# Side-chain changes in a minibinder against an HU family DNA-binding protein

The target is an HU family DNA-binding protein.

Target sequence: MTKEEMISHMSENSGITKKQAATALDAFMEGVTSQLKEDTKVSFSGFGTFSVSHRKARTGRNPQTGAAIEIPATKVPVFKAGKRLKEAIRK

Starting binder sequence: MSPEELFEEVLREFNEALAEGDIPAYREFIRRAERALKRARGHEALVLAITFFKDFIEHLLREEIRAHQ

Predicted complex (target, then binder):
């Protein structure tokens, strides 16, 4: 499924134009991104949750060479799939 | 590979691209997602989920490209 096909799906199922669906999709993604920049969770019950993971600095290893590497403290976005999404994939 | 295993693989790769947060990582995920969509053909929920991940990373890619211009 392409982005255009997703837009068509949204348009057909909600009774809005493709232009409106495209605008809504962009606004959705911008909204999630904006909340993550503020270190705020965005939860869609059953579907999943976007959040920010706070990783402490630590020493790791290069899996190819075995050499020690320094892994700095980071803030990274993460998505965790919800129960209803996982159940839909199973079937 | 089962639909669940493919989903978990793509989800893992999605979160890796989010963690790297740069243009090469986003482009690599998009290529992998396109290949995964071919393998997911016929499984509606899986196709929709992978498409969502791909569209989200494409959005981030466009924002990152714009920020470098």
């Amino acid at each position: 499924m392409t982005k255009e096909e997703m837009i068509s799906h949204m348009s057909e199922n909600s009774g809005i134009t493709k232009k409106q669906a495209a605008t809504a999709l962009d606004a959705f993604m911008e909204g999630v991104t904006s909340q993550l920049k503020e270190d705020t969770k965005v939860s869609f019950s059953g579907f999943g949750t976007f959040s920010v993971s706070h990783r402490k600095a630590r020493t790791g290893r290069n899996p190819q060479t075995g050499a020690a590497i320094e892994i700095p403290a980071t803030k990274v976005p993460v998505f965790k799939a919800g129960k209803r999404l996982k159940e839909a994939i199973r079937k | 590979m089962s639909p669940e295993e493919l989903f978990e693989e793509v989800l893992r790769e999605f979160n890796e691209a989010l963690a790297e947060g740069d243009i090469p990582a986003y482009r690599e995920f998009i290529r992998r997602a396109e290949r995964a969509l071919k393998r997911a053909r016929g499984h509606e929920a899986l196709v929709l989920a992978i498409t969502f991940f791909k569209d989200f990373i494409e959005h981030l890619l466009r924002e990152e490209i714009r920020a470098h211009q």

All structures and outcomes here are computed: a model's assessment of the interface, rather than an experiment, decides each comparison.

## Helix ends and the edges of the interface

The first variant puts leucine in place of Pro3 in the binder's helix 1 and phenylalanine in place of Leu60 in helix 3. The old residues only graze target Ile89 and Thr33, respectively. The pair comes out behind in the prediction, so the starting design remains the template, the best design so far on which each variant is built. The model cannot place this variant with confidence, leaving the cause unclear.

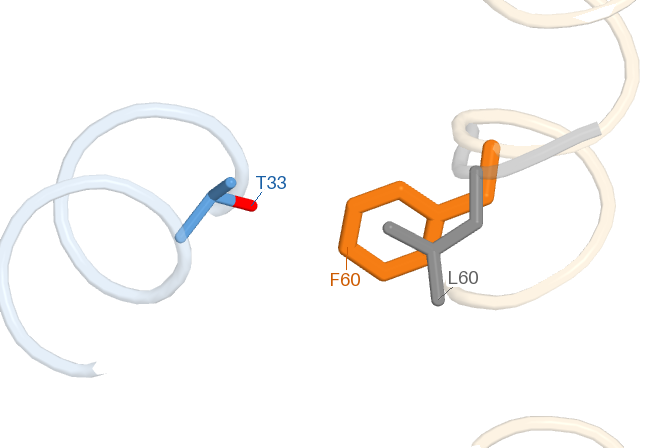
Phenylalanine in place of Leu60 near target Thr33, with the old side chain gray, the new one orange and target residues blue. Only one of the repeated predictions is pictured each time, with dashes for its possible hydrogen bonds; the text counts only contacts that most of the models share.

Next comes tyrosine in place of His59, a helix 3 residue resting on target Met29. The change is predicted to be advantageous and enters the template. Tyrosine keeps that contact and also reaches target Glu30, so its longer aromatic side chain probably covers more of the target helix.

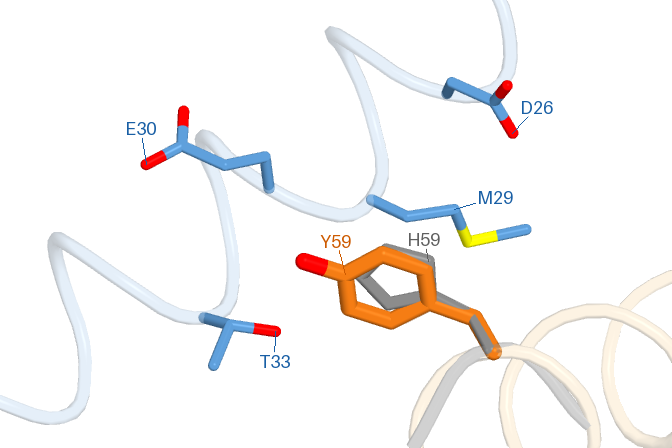
Tyrosine in place of His59, with target Asp26, Met29, Glu30 and Thr33.

Glutamine in place of Glu9 is paired with proline in place of Ala45. Glu9 has no consistent target partner, while Ala45, early in helix 3, lies against target Ala88. This variant outperforms the template in silico, and both changes are kept. The contacts stay the same and do not explain the gain. Proline can stiffen the start of a helix, but neither change is tested alone.

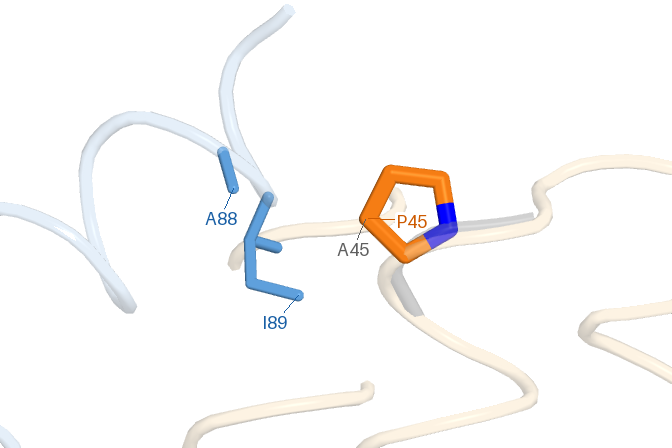
Proline in place of Ala45, with target Ala88 and Ile89.

Another variant combines phenylalanine in place of Leu18 with leucine in place of Tyr59. Leu18, in helix 1, meets target strand residues Pro77 and Val78, and Tyr59 covers target Met29 and Glu30. The combination is predicted to be strongly damaging and is dropped. Phe18 adds target Leu36 and Phe50, while Leu59 retains only Met29. Elsewhere, binder Phe14 loses target Phe50 and binder Leu48 loses target Met6. The new ring may displace existing packing, although removing the tyrosine could also contribute.

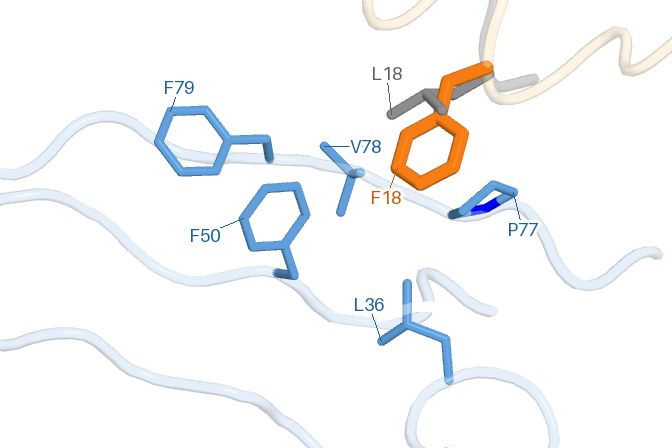
Phenylalanine in place of Leu18, with target Leu36, Phe50, Pro77, Val78 and Phe79.

One position along helix 1, leucine goes in place of Ala19, which touches target Val76. The variant comes out far behind in the prediction, and alanine stays. Leucine finds no additional partner, suggesting that this spot against the strand has little room for bulk.

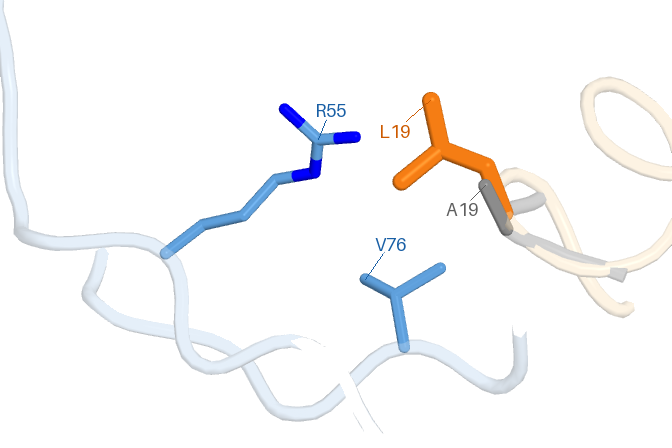
Leucine in place of Ala19, with target Arg55 and Val76.

## The hydrophobic center and the target strand

Isoleucine in place of Ala49 enlarges a helix 3 residue that only brushes target Leu85 and Ile89. It underperforms in silico and is set aside. Isoleucine does settle against target Phe47 and Leu85, so added hydrophobic contact is no guarantee of improvement. Its branched side chain may crowd its neighbors or suit the helix less well than alanine.

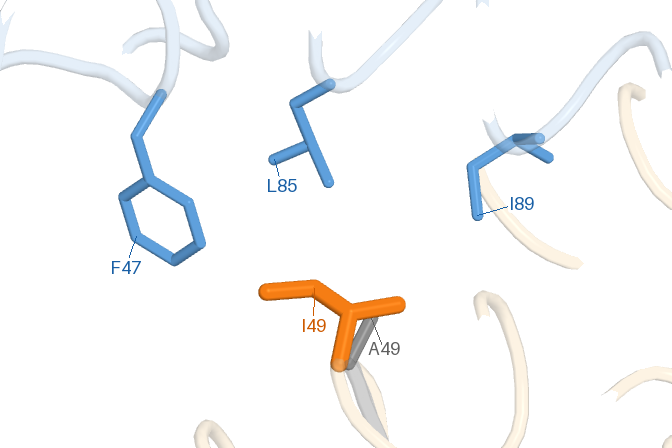
Isoleucine in place of Ala49, with target Phe47, Leu85 and Ile89.

Glycine in place of Pro45 comes together with glutamine in place of Phe56. The proline touches target Ala88, and the phenylalanine sits among target Met29, Val32 and Phe50. The prediction puts the pair far behind, and neither change is kept. No reliable arrangement of the complex emerges. Glycine could loosen the helix and glutamine is a polar match for a greasy patch, but their effects cannot be separated.

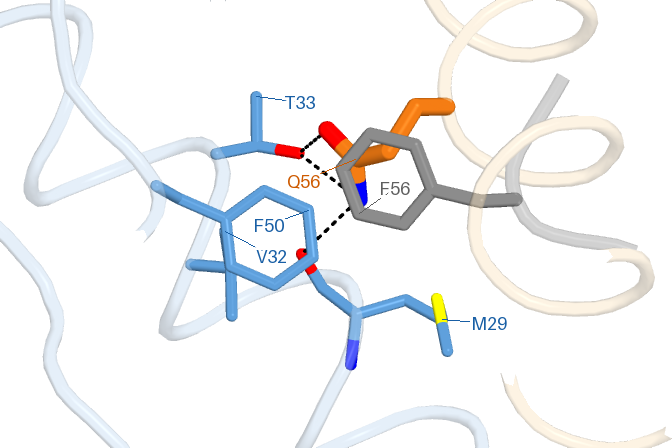
Glutamine in place of Phe56, with target Met29, Val32, Thr33 and Phe50.

Back in helix 1, a variant carries leucine in place of Asn15, which lies against target Val78 and hydrogen bonds to the backbone of target Phe79. This is predicted to be severely damaging, so asparagine remains. The binder's position becomes uncertain. Leucine is similar in size, but its side chain cannot form hydrogen bonds, which points to the backbone bond as the likely loss.

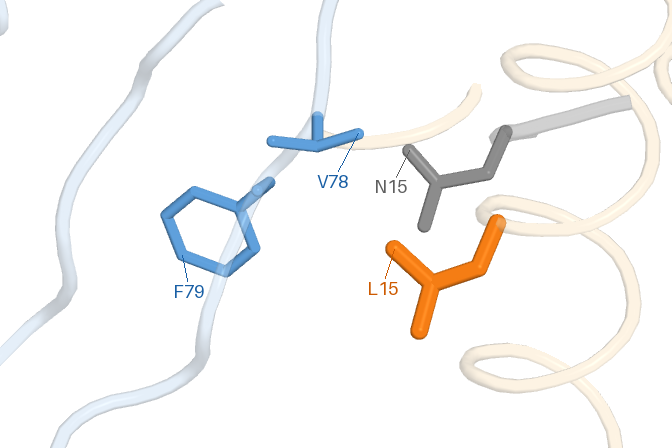
Leucine in place of Asn15, with target Val78 and Phe79.

Tryptophan in place of Phe14 alters the neighboring residue, whose ring meets target Phe50 and Phe79. The variant underperforms by a wide margin in silico and is discarded. There is no dependable model of its contacts, but the larger double ring plausibly overfills a space that accommodates phenylalanine.

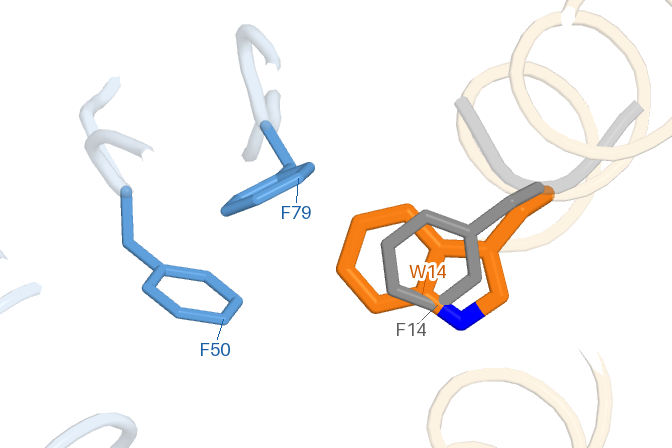
Tryptophan in place of Phe14, with target Phe50 and Phe79.

Methionine in place of Asn15 revisits the residue that touches target Val78 and bonds to the Phe79 backbone. It comes out far behind in the prediction, leaving the template unchanged. As with leucine, the model settles on no trustworthy placement. A branched and a flexible nonpolar side chain both fare badly, supporting the inference that the amide helps locate helix 1 along the strand.

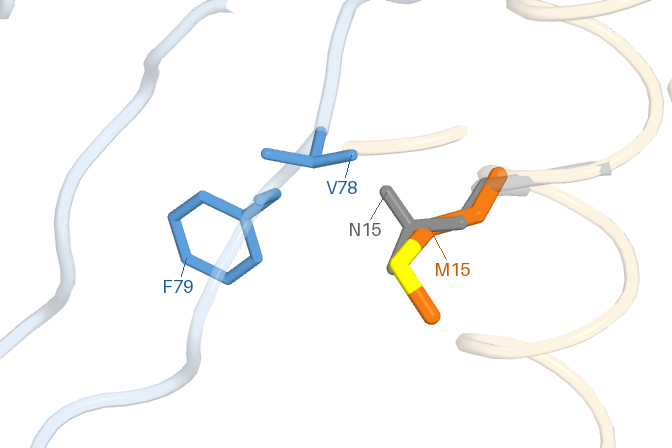
Methionine in place of Asn15, with target Val78 and Phe79.

## Helix 3 against the target's N-terminal helices

The next variant has glutamate in place of Asp55 and methionine in place of Phe56. Asp55 leans on target Lys3, and Phe56 on target Met29, Val32 and Phe50. Together they are predicted to be damaging and are not retained. Glu55 adds a hydrogen bond to the Lys3 backbone, and Met56 keeps the ring's partners. Methionine may fill that patch less snugly than a flat ring, though either change could be responsible.

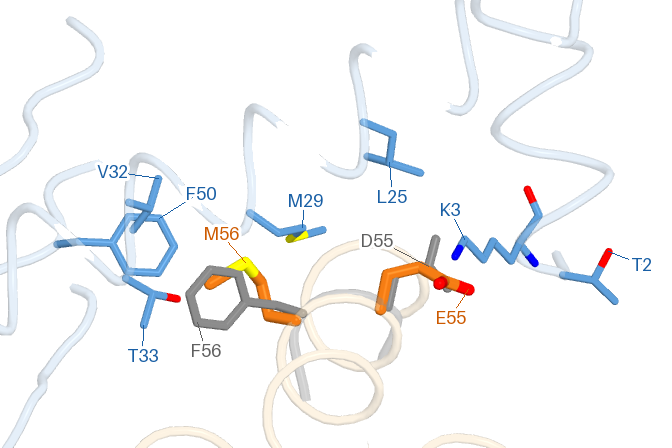
Glutamate in place of Asp55 and methionine in place of Phe56, with target residues including Lys3, Met29, Val32 and Phe50.

Leucine in place of Asp55 changes only the residue beside target Lys3. This variant comes out ahead in the prediction and becomes the template. Leu55 contacts both Lys3 and target Met6, suggesting that the site favors nonpolar packing against methionine and the lysine's carbon chain over a negative charge. The gain comes despite losses: binder Val47 leaves target Met1, binder Thr51 gives up its hydrogen bond to the Met1 backbone, and binder Tyr59 leaves target Glu30.

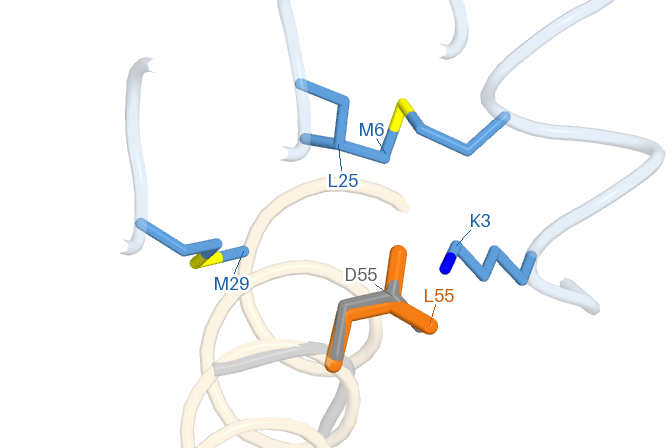
Leucine in place of Asp55, with target Lys3, Met6, Leu25 and Met29.

Asparagine then goes in place of Tyr59, which in this template spans target Met29 and Thr33. It underperforms in silico, so tyrosine stays. Asn59 reaches only Met29, although binder Val47 regains target Met1. Histidine, leucine and asparagine all cover less of this helix than tyrosine, making reach a likely explanation.

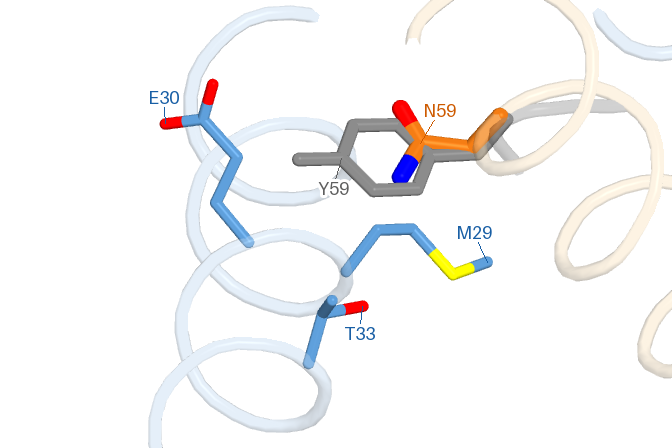
Asparagine in place of Tyr59, with target Met29, Glu30 and Thr33.

## Around the ends of the target chain

Aspartate in place of Glu8 shortens a helix 1 side chain that has only glancing contact with target Lys86. The change is predicted to be tolerated, with no clear difference, and the template keeps glutamate. Asp8 has no lasting target contact, so this position probably contributes little.

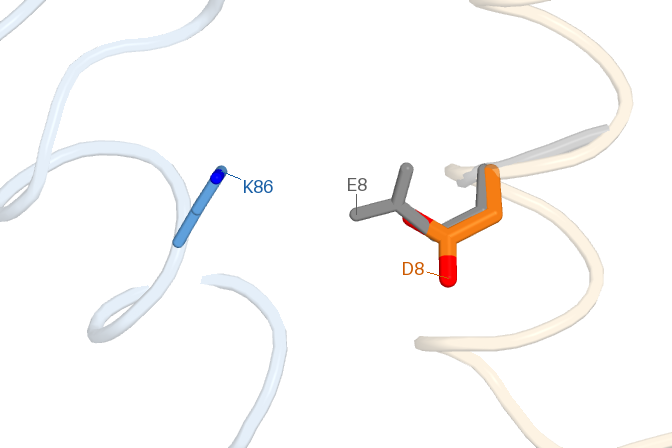
Aspartate in place of Glu8, with target Lys86.

Leucine in place of Phe7 is combined with glutamine in place of His43. Phe7 nestles against target Ala81, Leu85 and Ile89. His43, in a binder loop, touches Ile89 and hydrogen bonds to the target backbone at Ile89 and Lys91. The variant falls far behind in the prediction and is dropped. Leu7 holds only Ile89 and Gln43 has no regular partner, though binder Pro3 now meets Ile89. The hold on the target's C-terminal helix appears to suffer at both positions, in unknown proportions.

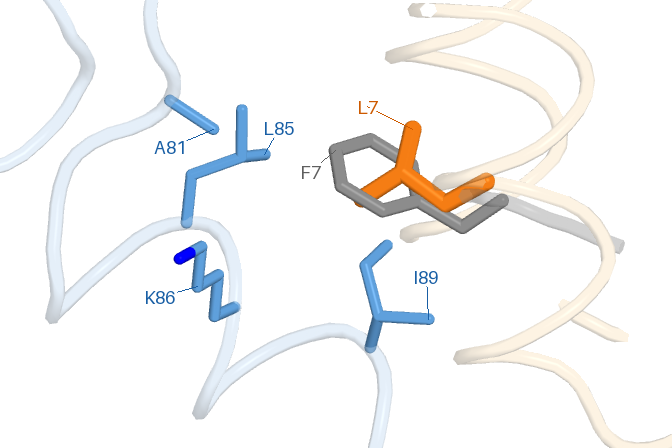
Leucine in place of Phe7, with target Ala81, Leu85, Lys86 and Ile89.

Aspartate in place of Thr51 alters a helix 3 residue lying against target Met1 and Met6. It is predicted to be highly damaging, and threonine is kept. Asp51 touches Met1 and bonds to its backbone but loses Met6, while binder Tyr59 regains target Glu30. Placing a charge beside nonpolar side chains probably costs more than the hydrogen bond returns.

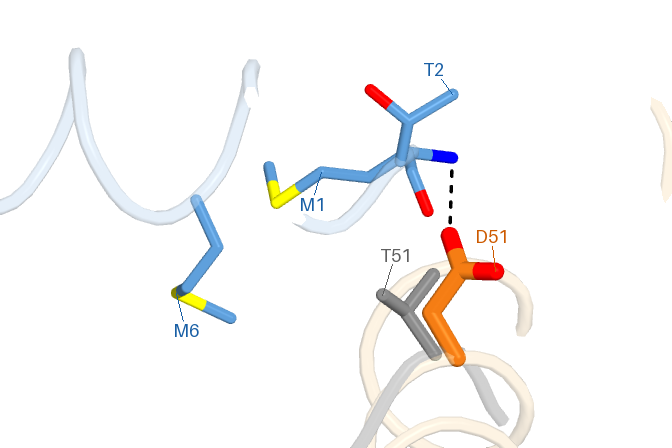
Aspartate in place of Thr51, with target Met1, Thr2 and Met6.

## The whole interface

The best design overall has glutamine in place of Glu9, proline in place of Ala45, leucine in place of Asp55 and tyrosine in place of His59. It comes out far ahead of the starting design in the prediction, with a confidently modelled interface.

Final binder sequence: MSPEELFEQVLREFNEALAEGDIPAYREFIRRAERALKRARGHEPLVLAITFFKLFIEYLLREEIRAHQ

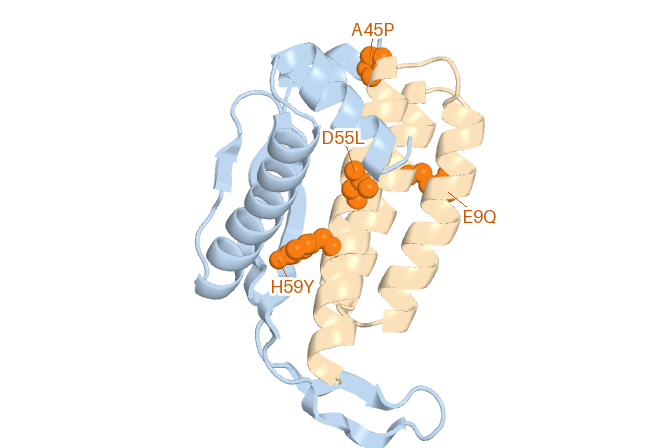
The final complex, with the target pale blue, the binder pale orange and side chains that differ from the start as orange spheres.

For this target, the predictions favor a closely fitted, largely hydrophobic face built from helices 1 and 3. Binder Phe7 covers target Leu85 and Ile89, while binder Leu11, Phe14 and Phe53 gather around target Phe79. Binder Phe52 meets target Phe28, Phe47 and Phe50, and binder Phe56 extends this packing to target Met29 and Val32. Positions 11, 52 and 53 are untested, so their role rests on modelled contacts alone.

Around this center, the predictions prefer a nonpolar leucine at binder position 55, a long aromatic side chain at 59 and an amide at 15 that can bond to the target backbone. Binder His43 supplies further backbone bonds, though it is never changed alone. The predictions argue against extra bulk at 14, 19 and 49, a nonpolar residue at 15 and a negative charge at 51. Less certainly, because the evidence comes from paired changes, they also discourage enlarging Leu18 or giving up the rings at 7 and 56.